# Side-chain edits in a nanobody against nodulation protein W

Target, nodulation protein W from Alteromonadaceae: MKNNQTESLSTSPMVHVVDDDEAVLDAVGMLLDSIGQRNTCYKDAQVFLEAYNSADFDNHNGCIMLDMRMPVISGIECQHRLEQMGCSMPIIFVTGHGDVPTAVEAMKQGAIEFIQKPFREQQLIDAIQKALQINLKSQKRIEKVQETQAKLKLLTNREVQILEAVVSGKANKVIAIELHLSQRTVEIHRAHVMEKMGVKSLAELVKIVIDASPTE

Starting nanobody: QVQLVESGGGLVQAGGSLRLSCAASGRTSDIWANGWFRQAPGKEREIVGAISWLGIRTYYADSVRGRVTISRDYAQNTVYLQMNSLKPEDTAVYYCAAKTKVVLRIPPAEALYDYWGQGTQVTVSS

Here is the predicted structure of the unmutated complex.
């Protein structure tokens, strides 16, 4: 977070609307504006992917409404490229008539929903609100992980060795033998680790470290 | 910036073992995960396995599961790939990679890794 800035961009989600039909972009943009939802529209997947890779793109805070059929880069191909870039923003597909097998494949790859045209405005709003709830959970988890990572950077190499052994379930006596330390010295290092990590118990320590570790 | 240097490659007979090392330097405290990849001649680069920064989570590709182990030495900022029961099809250039940005899953795709080593050749003779 920058000094004296009010809030990070992560607290203000953006809806990214990607469709090659300008009338759809205008209608969806007006709908989102009418409910006070920040939105940005893109005329095709190439324009969106270029914006996504730019230095000032918002850090994964929002969701993507993505047309299934677009020239050059389809919605499915766009989804694949976003996944390869590590995008965690939820995707809502908007699809035309007859694309059910493709929509099923998109759901298997992590899209949260698809909506067939023509659609009711409330159906789109509900899908976006669901997507933004999923995004909020992801953003809060990322922030918590970043907080834990910042605390971990304060640990000395010895303290990291102690932390690894503790999270692996090793007793102080085992840690002392393996690291060639006295049990008292291990206890002192554990206390420093717990202080730097801001926790009051071994259980809390293990939990925050495991929760901050990436899953398989 | 993070710099990665692999070592330990070479020629080994089928059924043998080899341990590769990946020494990290620079801003190593920013590393969130490490991965090992390999590229056989004429093939796409593929993941061998990955390890989280603390080492409590690991991933191994099905093609090598049970034959490889990834471990980390924090004091030396080094990640190891222990390979056992080597086969001629394990012949490849092996690359070490590092991810520095926070992610919620161990990254299986090479595009997610920020820093790469130069690679080390492993050749398994029949």
């Amino acid at each position: 977070m920058k000094n004296n800035q009010t809030e990070s961009l992560s607290t203000s989600p953006m809806v990214h609307v990607v469709d090659d039909d300008e009338a759809v972009l205008d209608a969806v943009g007006m709908l989102l504006d009418s409910i006070g939802q920040r939105n940005t529209c893109y005329k095709d997947a190439q324009v969106f992917l270029e914006a996504y890779n730019s230095a000032d793109f918002d850090n994964h805070n929002g969701c993507i409404m993505l047309d299934m059929r677009m020239p050059v880069i389809s919605g499915i191909e766009c989804q694949h490229r976003l996944e390869q870039m590590g995008c965690s923003m939820p995707i809502i597909f908007v699809t035309g008539h007859g694309d059910v097998p493709t929509a099923v494949e998109a759901m298997k790859q992590g899209a949260i929903e698809f909506i067939q045209k023509p659609f009711r405005e409330q159906q789109l709003i509900d899908a976006i609100q669901k997507a933004l709830q999923i995004n909020l959970k992801s953003q809060k988890r990322i922030e918590k992980v970043q907080e834990t990572q910042a605390k971990l950077k304060l640990l000395t190499n010895r303290e990291v060795q102690i932390l690894e052994a503790v999270v692996s379930g090793k007793a102080n006596k085992v840690i002392a033998i393996e690291l060639h330390l006295s049990q008292r010295t291990v206890e002192i290092h554990r206390a420093h680790v717990m202080e730097k990590m801001g926790v009051k118990s071994l259980a809390e320590l293990v939990k925050i470290v495991i929760d901050a570790s990436p899953t398989e | 910036q993070v710099q990665l240097v692999e070592s330990g490659g070479g020629l080994v007979q089928a059924g043998g073992s080899l341990r590769l090392s990946c020494a990290a330097s620079g801003r190593t405290s920013d590393i969130w995960a490490n991965g090992w990849f390999r590229q056989a001649p004429g093939k796409e680069r593929e993941i061998v396995g990955a390890i989280s920064w603390l080492g409590i989570r690991t991933y191994y590709a099905d093609s090598v599961r049970g034959r490889v182990t990834i471990s980390r030495d924090y004091a030396q900022n080094t990640v190891y790939l222990q390979m056992n029961s080597l086969k001629p099809e394990d012949t490849a250039v092996y690359y070490c990679a590092a991810k520095t940005k926070v992610v919620l899953r161990i990254p299986p795709a090479e595009a997610l890794y920020d820093y790469w080593g130069q690679g080390t050749q492993v050749t398994v003779s029949s």

The site comprised the target's helical stretch from about Ile142 to Val167, a patch around Met85, and the C-terminal residues from Val209 to Glu216. Residues are numbered sequentially along each chain, without an antibody numbering scheme. All structures and binding effects described here were computed, not measured. Each trial edited the running best and was compared with it.

## CDR3 and CDR2 contacts

In trial 1, changing leucine 104 to isoleucine in CDR3 weakened predicted binding. Both residues hydrogen-bonded through their backbone to the target's Thr215, but only leucine lay against Arg141 and Ile142. Isoleucine branches closer to the backbone, a shape that apparently suited this surface less well.

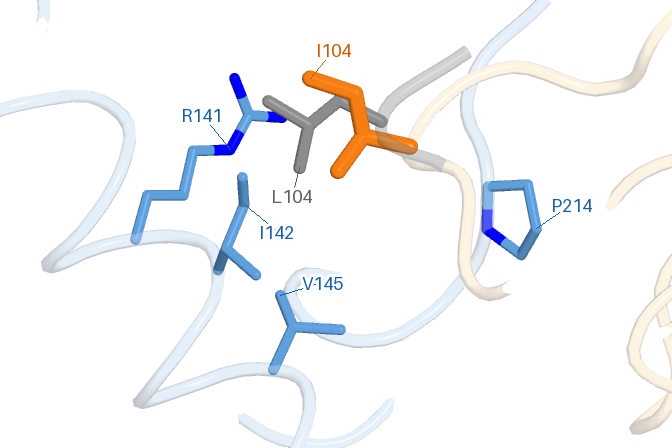
Leucine 104 to isoleucine near Arg141, Ile142 and Val145, with the old side chain gray, the new one orange and target residues blue. The close-ups each come from a single predicted structure, whose polar contacts are dashed; the discussion ignores those that don't recur across predictions.

Trial 2 changed leucine 54 to glycine in CDR2 and ranked lower. Leucine had rested against the target's Leu163 and Glu164, whereas the variant could not be placed reliably. Glycine probably left this partly hydrophobic helix surface uncovered and loosened the loop.

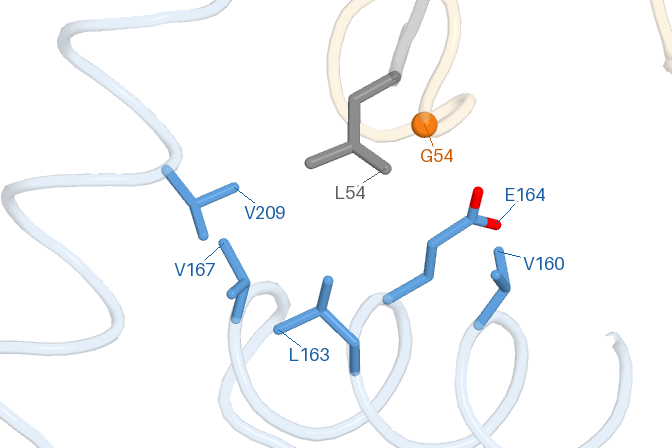
Leucine 54 to glycine near the target's Leu163, Glu164 and Val167.

The edit in trial 3, alanine 109 to proline in CDR3, was predicted to boost binding. Alanine had no consistent partner, while proline met the target's Gly86, and its ring may also have stiffened the loop. Elsewhere, the target's Lys153 exchanged a salt bridge with the binder's Asp30 for contacts with Ser29 and Trp32. This design became the running best.

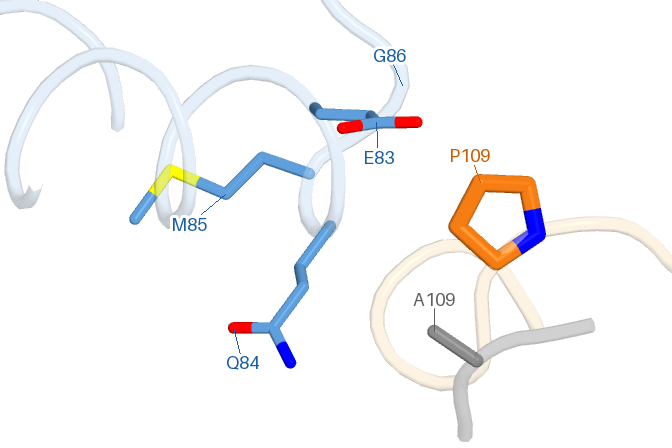
Alanine 109 to proline near the target's Glu83 to Gly86, with the old binder overlaid on the new pose.

## Across the three loops

Trial 4 combined isoleucine 31 to leucine in CDR1 with arginine 57 to tyrosine in CDR2, and the predicted effect was strongly negative. Position 31 lost a marginal contact with the target's Lys153. Tyr57 still touched the target's Ser213 but lacked arginine's contact with Pro214 and its hydrogen bond to that residue's backbone. The missing bond is a plausible cause, although the edits were not separated.

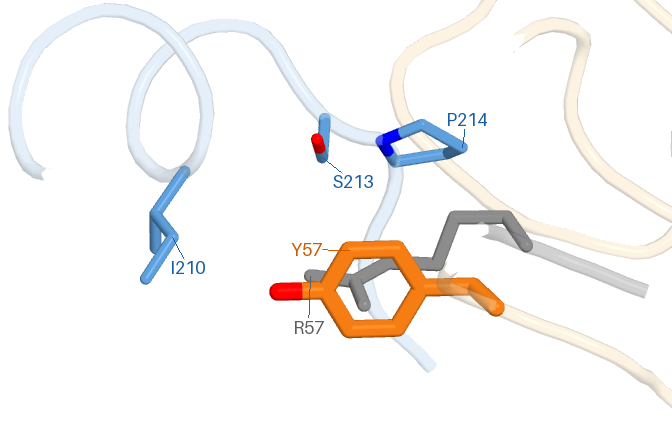
Arginine 57 to tyrosine near the target's Ile210, Ser213 and Pro214.

In trial 5, valine 102 to arginine together with proline 109 to glutamate made predicted binding much weaker. These CDR3 residues had contacted the target's Val145 and Gly86, respectively, and no dependable pose emerged without them. Either new charge could have been unsuitable: arginine beside a hydrophobic residue, or glutamate near the target's acidic Glu83.

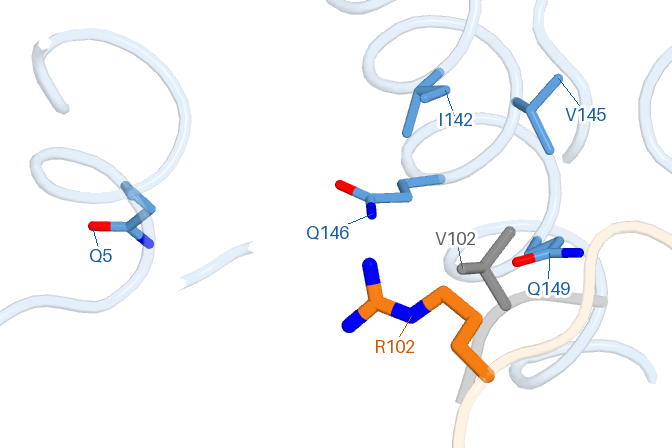
Valine 102 to arginine near the target's Ile142, Val145, Gln146 and Gln149.

Trial 6 changed tryptophan 32 to leucine in CDR1, and predicted binding was stronger. Leucine kept contact with the target's Gln149 and Lys153 while giving up Leu152. The binder's framework residue Tyr74 gained contact with Gln161 and a backbone hydrogen bond to Asn157, and its Thr100 gained one to Lys153. The smaller side chain may have let the nanobody settle better against the helices. The edit was carried forward.

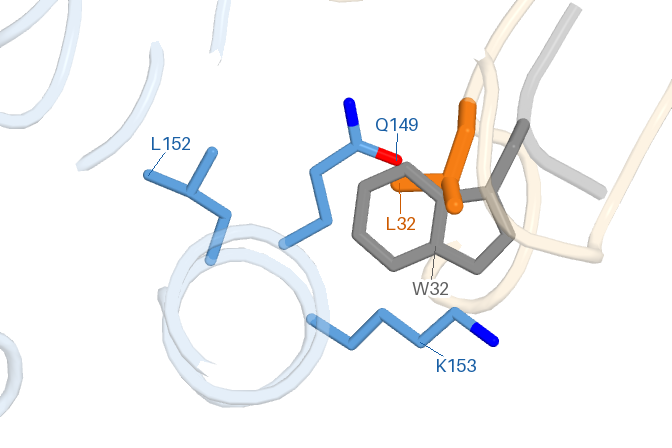
Tryptophan 32 to leucine near the target's Gln149, Leu152 and Lys153.

## The CDR3 proline pair

Changing proline 109 to leucine in trial 7 was predicted to diminish binding sharply. In the running best, proline lay against the target's Gln84, but the variant's placement was uncertain. Leucine is hydrophobic too, so proline's compactness or backbone restraint probably mattered more than hydrophobicity alone.

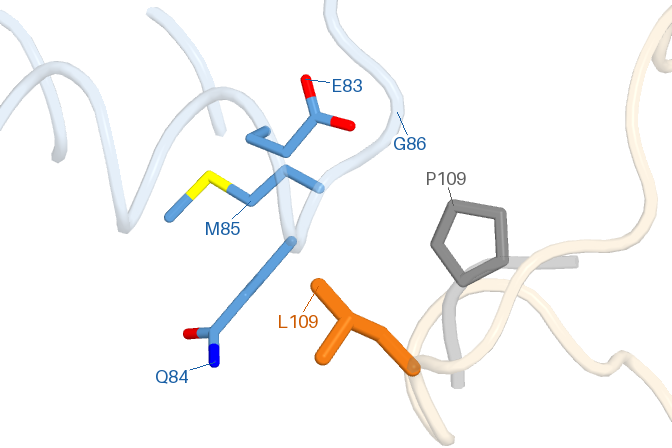
Proline 109 to leucine near the target's Glu83 to Gly86, with the variant overlaid on the earlier pose.

Trial 8, proline 108 to threonine, ranked far lower. Neither residue touched the target consistently, so direct contacts did not explain the result. The binder's Tyr74 lost its interactions with the target's Gln161 and Glu164, perhaps because a change in CDR3 shape affected the wider interface.

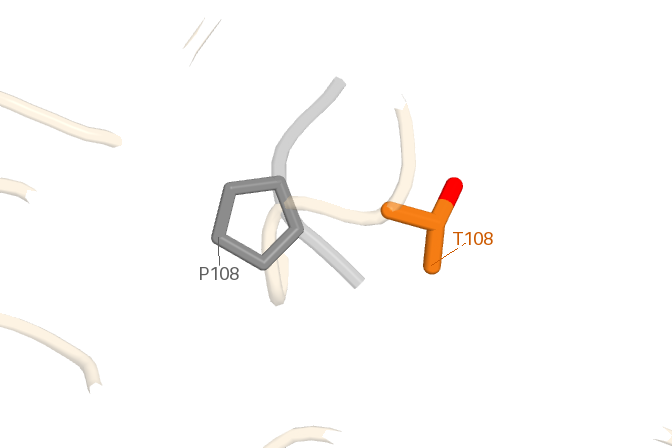
Proline 108 to threonine, with the old binder overlaid on the new pose and no target residue near enough to draw.

## The target's helices and C-terminal tail

Trial 9 paired tryptophan 53 to arginine with leucine 54 to serine in CDR2, with a negative predicted effect. Trp53 had covered the target's Leu152, and Leu54 its Leu163 and Val209. The nanobody adopted a different pose, in which Arg53 only grazed Ile210 and Ser54 brushed Arg141 and Asp211. Loss of hydrophobic cover was a likely cause, though neither edit was tested alone.

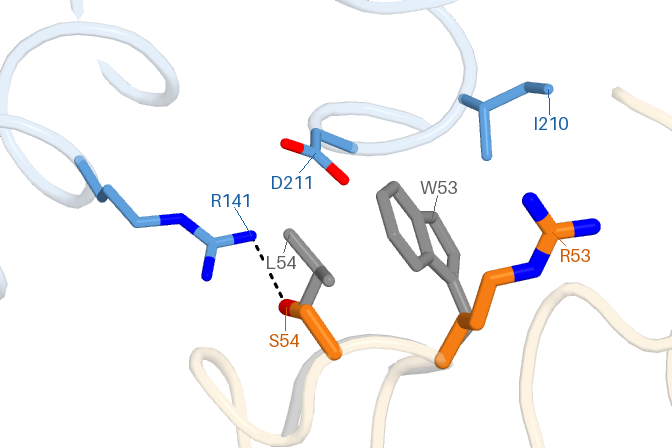
Tryptophan 53 to arginine and leucine 54 to serine near the target's Arg141, Ile210 and Asp211, with the old binder overlaid on the new pose.

With isoleucine 106 to alanine in CDR3, trial 10 gave much weaker predicted binding. Isoleucine had lain against the target's Pro214 and formed a backbone-to-backbone hydrogen bond with Thr215. Alanine kept neither interaction, and the pose shifted. Since alanine has the same backbone groups, the larger side chain probably held them in position against the tail.

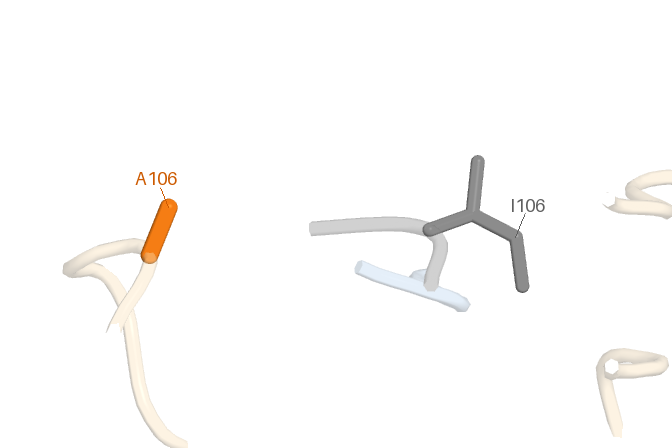
Isoleucine 106 to alanine, with the old binder overlaid on the new pose and no target residue within drawing range.

In trial 11, serine 52 to threonine in CDR2 left predicted binding essentially unchanged. Both small side chains contacted the target's Pro214, suggesting room for an extra methyl group. The binder's Arg57 lost its packing with Pro214, and its Arg105 a salt bridge with Glu83, at no evident net cost. Serine was retained.

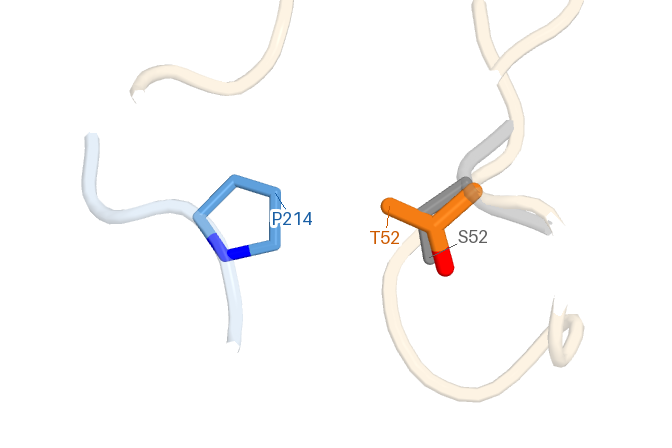
Serine 52 to threonine beside the target's Pro214.

## CDR2 and the far end of CDR3

Trial 12 joined leucine 54 to methionine with leucine 112 to isoleucine and ranked much lower. Leu54 had met the target's Leu163 and Val209, while Leu112 in CDR3 lightly touched Met85 and Gly86. The variant had no trustworthy pose. Both edits preserved hydrophobicity, so shape or flexibility probably mattered at one position or both.

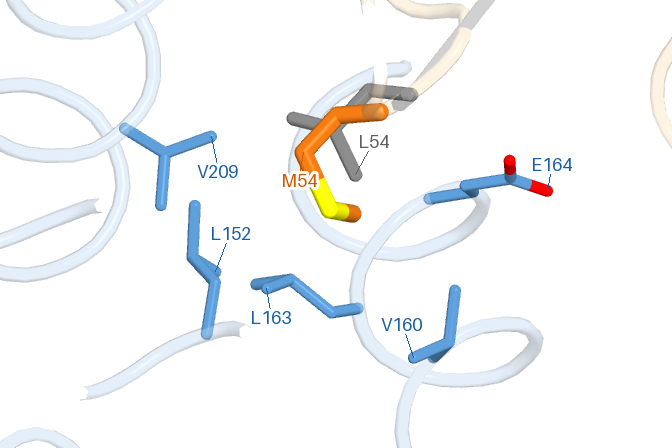
Leucine 54 to methionine near the target's Leu152, Leu163, Glu164 and Val209.

For arginine 57 to serine plus leucine 112 to proline, in trial 13, the predicted effect was strongly negative. Serine preserved arginine's contact and hydrogen bond with the target's Pro214, and position 112 remained in light contact around Met85. The binder's Tyr74 lost a hydrogen bond to Glu164. These small differences did not readily explain the drop, but proline may have distorted CDR3.

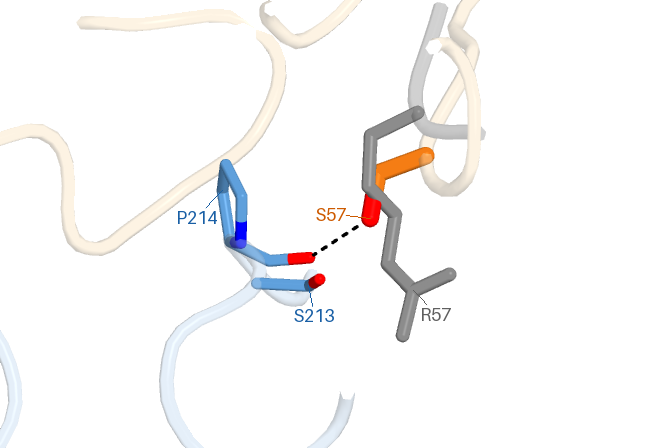
Arginine 57 to serine beside the target's Ser213 and Pro214.

Trial 14 combined tryptophan 53 to lysine with arginine 57 to serine and ranked higher. Lysine maintained contact with the target's Leu152, presumably through its hydrocarbon stem, and serine kept the hydrogen bond to the Pro214 backbone. The binder's Ile106 gained packing against Thr215 and Glu216, although Tyr74 again lost its bond to Glu164. Neither edit could be credited alone, but serine's presence here pointed to Pro112 as the likelier problem in trial 13. Both edits entered the running best.

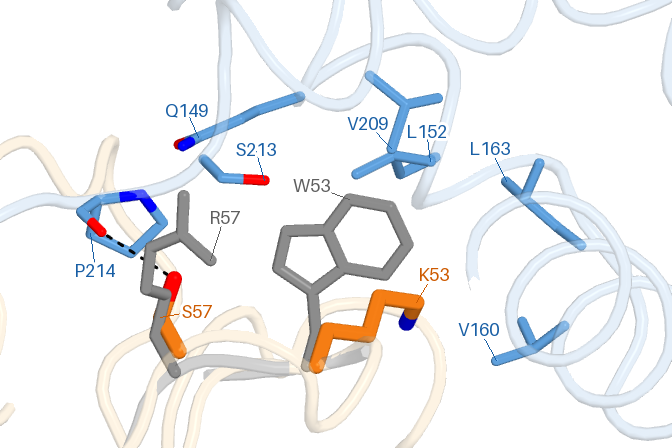
Tryptophan 53 to lysine and arginine 57 to serine near the target's Leu152, Ser213 and Pro214.

In trial 15, tyrosine 59 to valine in CDR2 was predicted to diminish binding greatly. Tyrosine had only skimmed the target's Glu216, yet the variant could not be positioned reliably. So slight a contact hardly explained the loss, and the aromatic ring may instead have supported the binder's own loops.

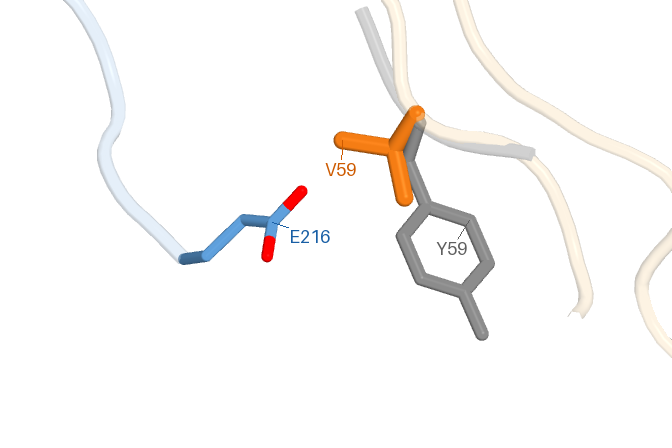
Tyrosine 59 to valine near the target's Glu216, with the variant overlaid on the earlier pose.

## The resulting interface

The best design overall came from trial 14 and carried Leu32, Lys53, Ser57 and Pro109. It ranked far higher than the starting nanobody, and its interface was modelled with confidence.

Final nanobody: QVQLVESGGGLVQAGGSLRLSCAASGRTSDILANGWFRQAPGKEREIVGAISKLGISTYYADSVRGRVTISRDYAQNTVYLQMNSLKPEDTAVYYCAAKTKVVLRIPPPEALYDYWGQGTQVTVSS

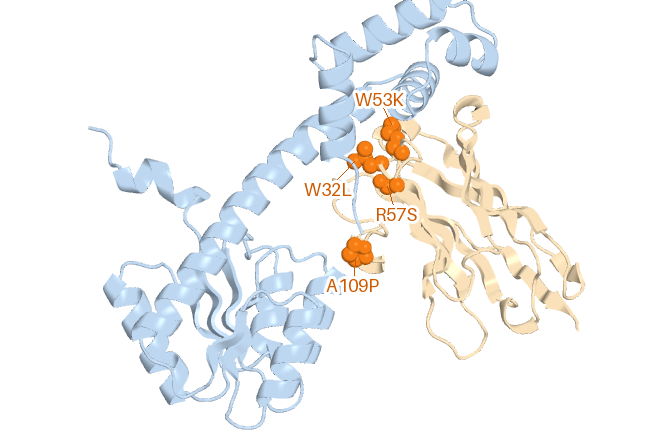
The final complex, with the target pale blue, the binder pale orange and side chains that differ from the start as orange spheres.

Along the target's helices, the predictions favored well-fitted aliphatic side chains on the binder: Leu32 against Gln149 and Lys153, Leu54 against Leu152, Leu163 and Glu164, and Leu104 against Ile142 and Val145. Val102 and framework Tyr74 extended this surface, and position 53 accommodated lysine beside Leu152.

At the target's tail, the favored design paired the backbones of binder residues 104 and 106 with Thr215. It surrounded Pro214 with a bulky hydrophobic residue at 106, a small residue at 52 and a hydrogen-bond donor at 57.

The predictions also favored Pro108, Pro109 and Tyr59, despite their limited or absent target contacts. They argued against trimming Leu54, Ile106 or Tyr59, moving the branch point at 104, or giving up either proline. Charges at 102 and 109, tyrosine at 57 and replacements for Leu112 call for caution, although each was tested only alongside another edit.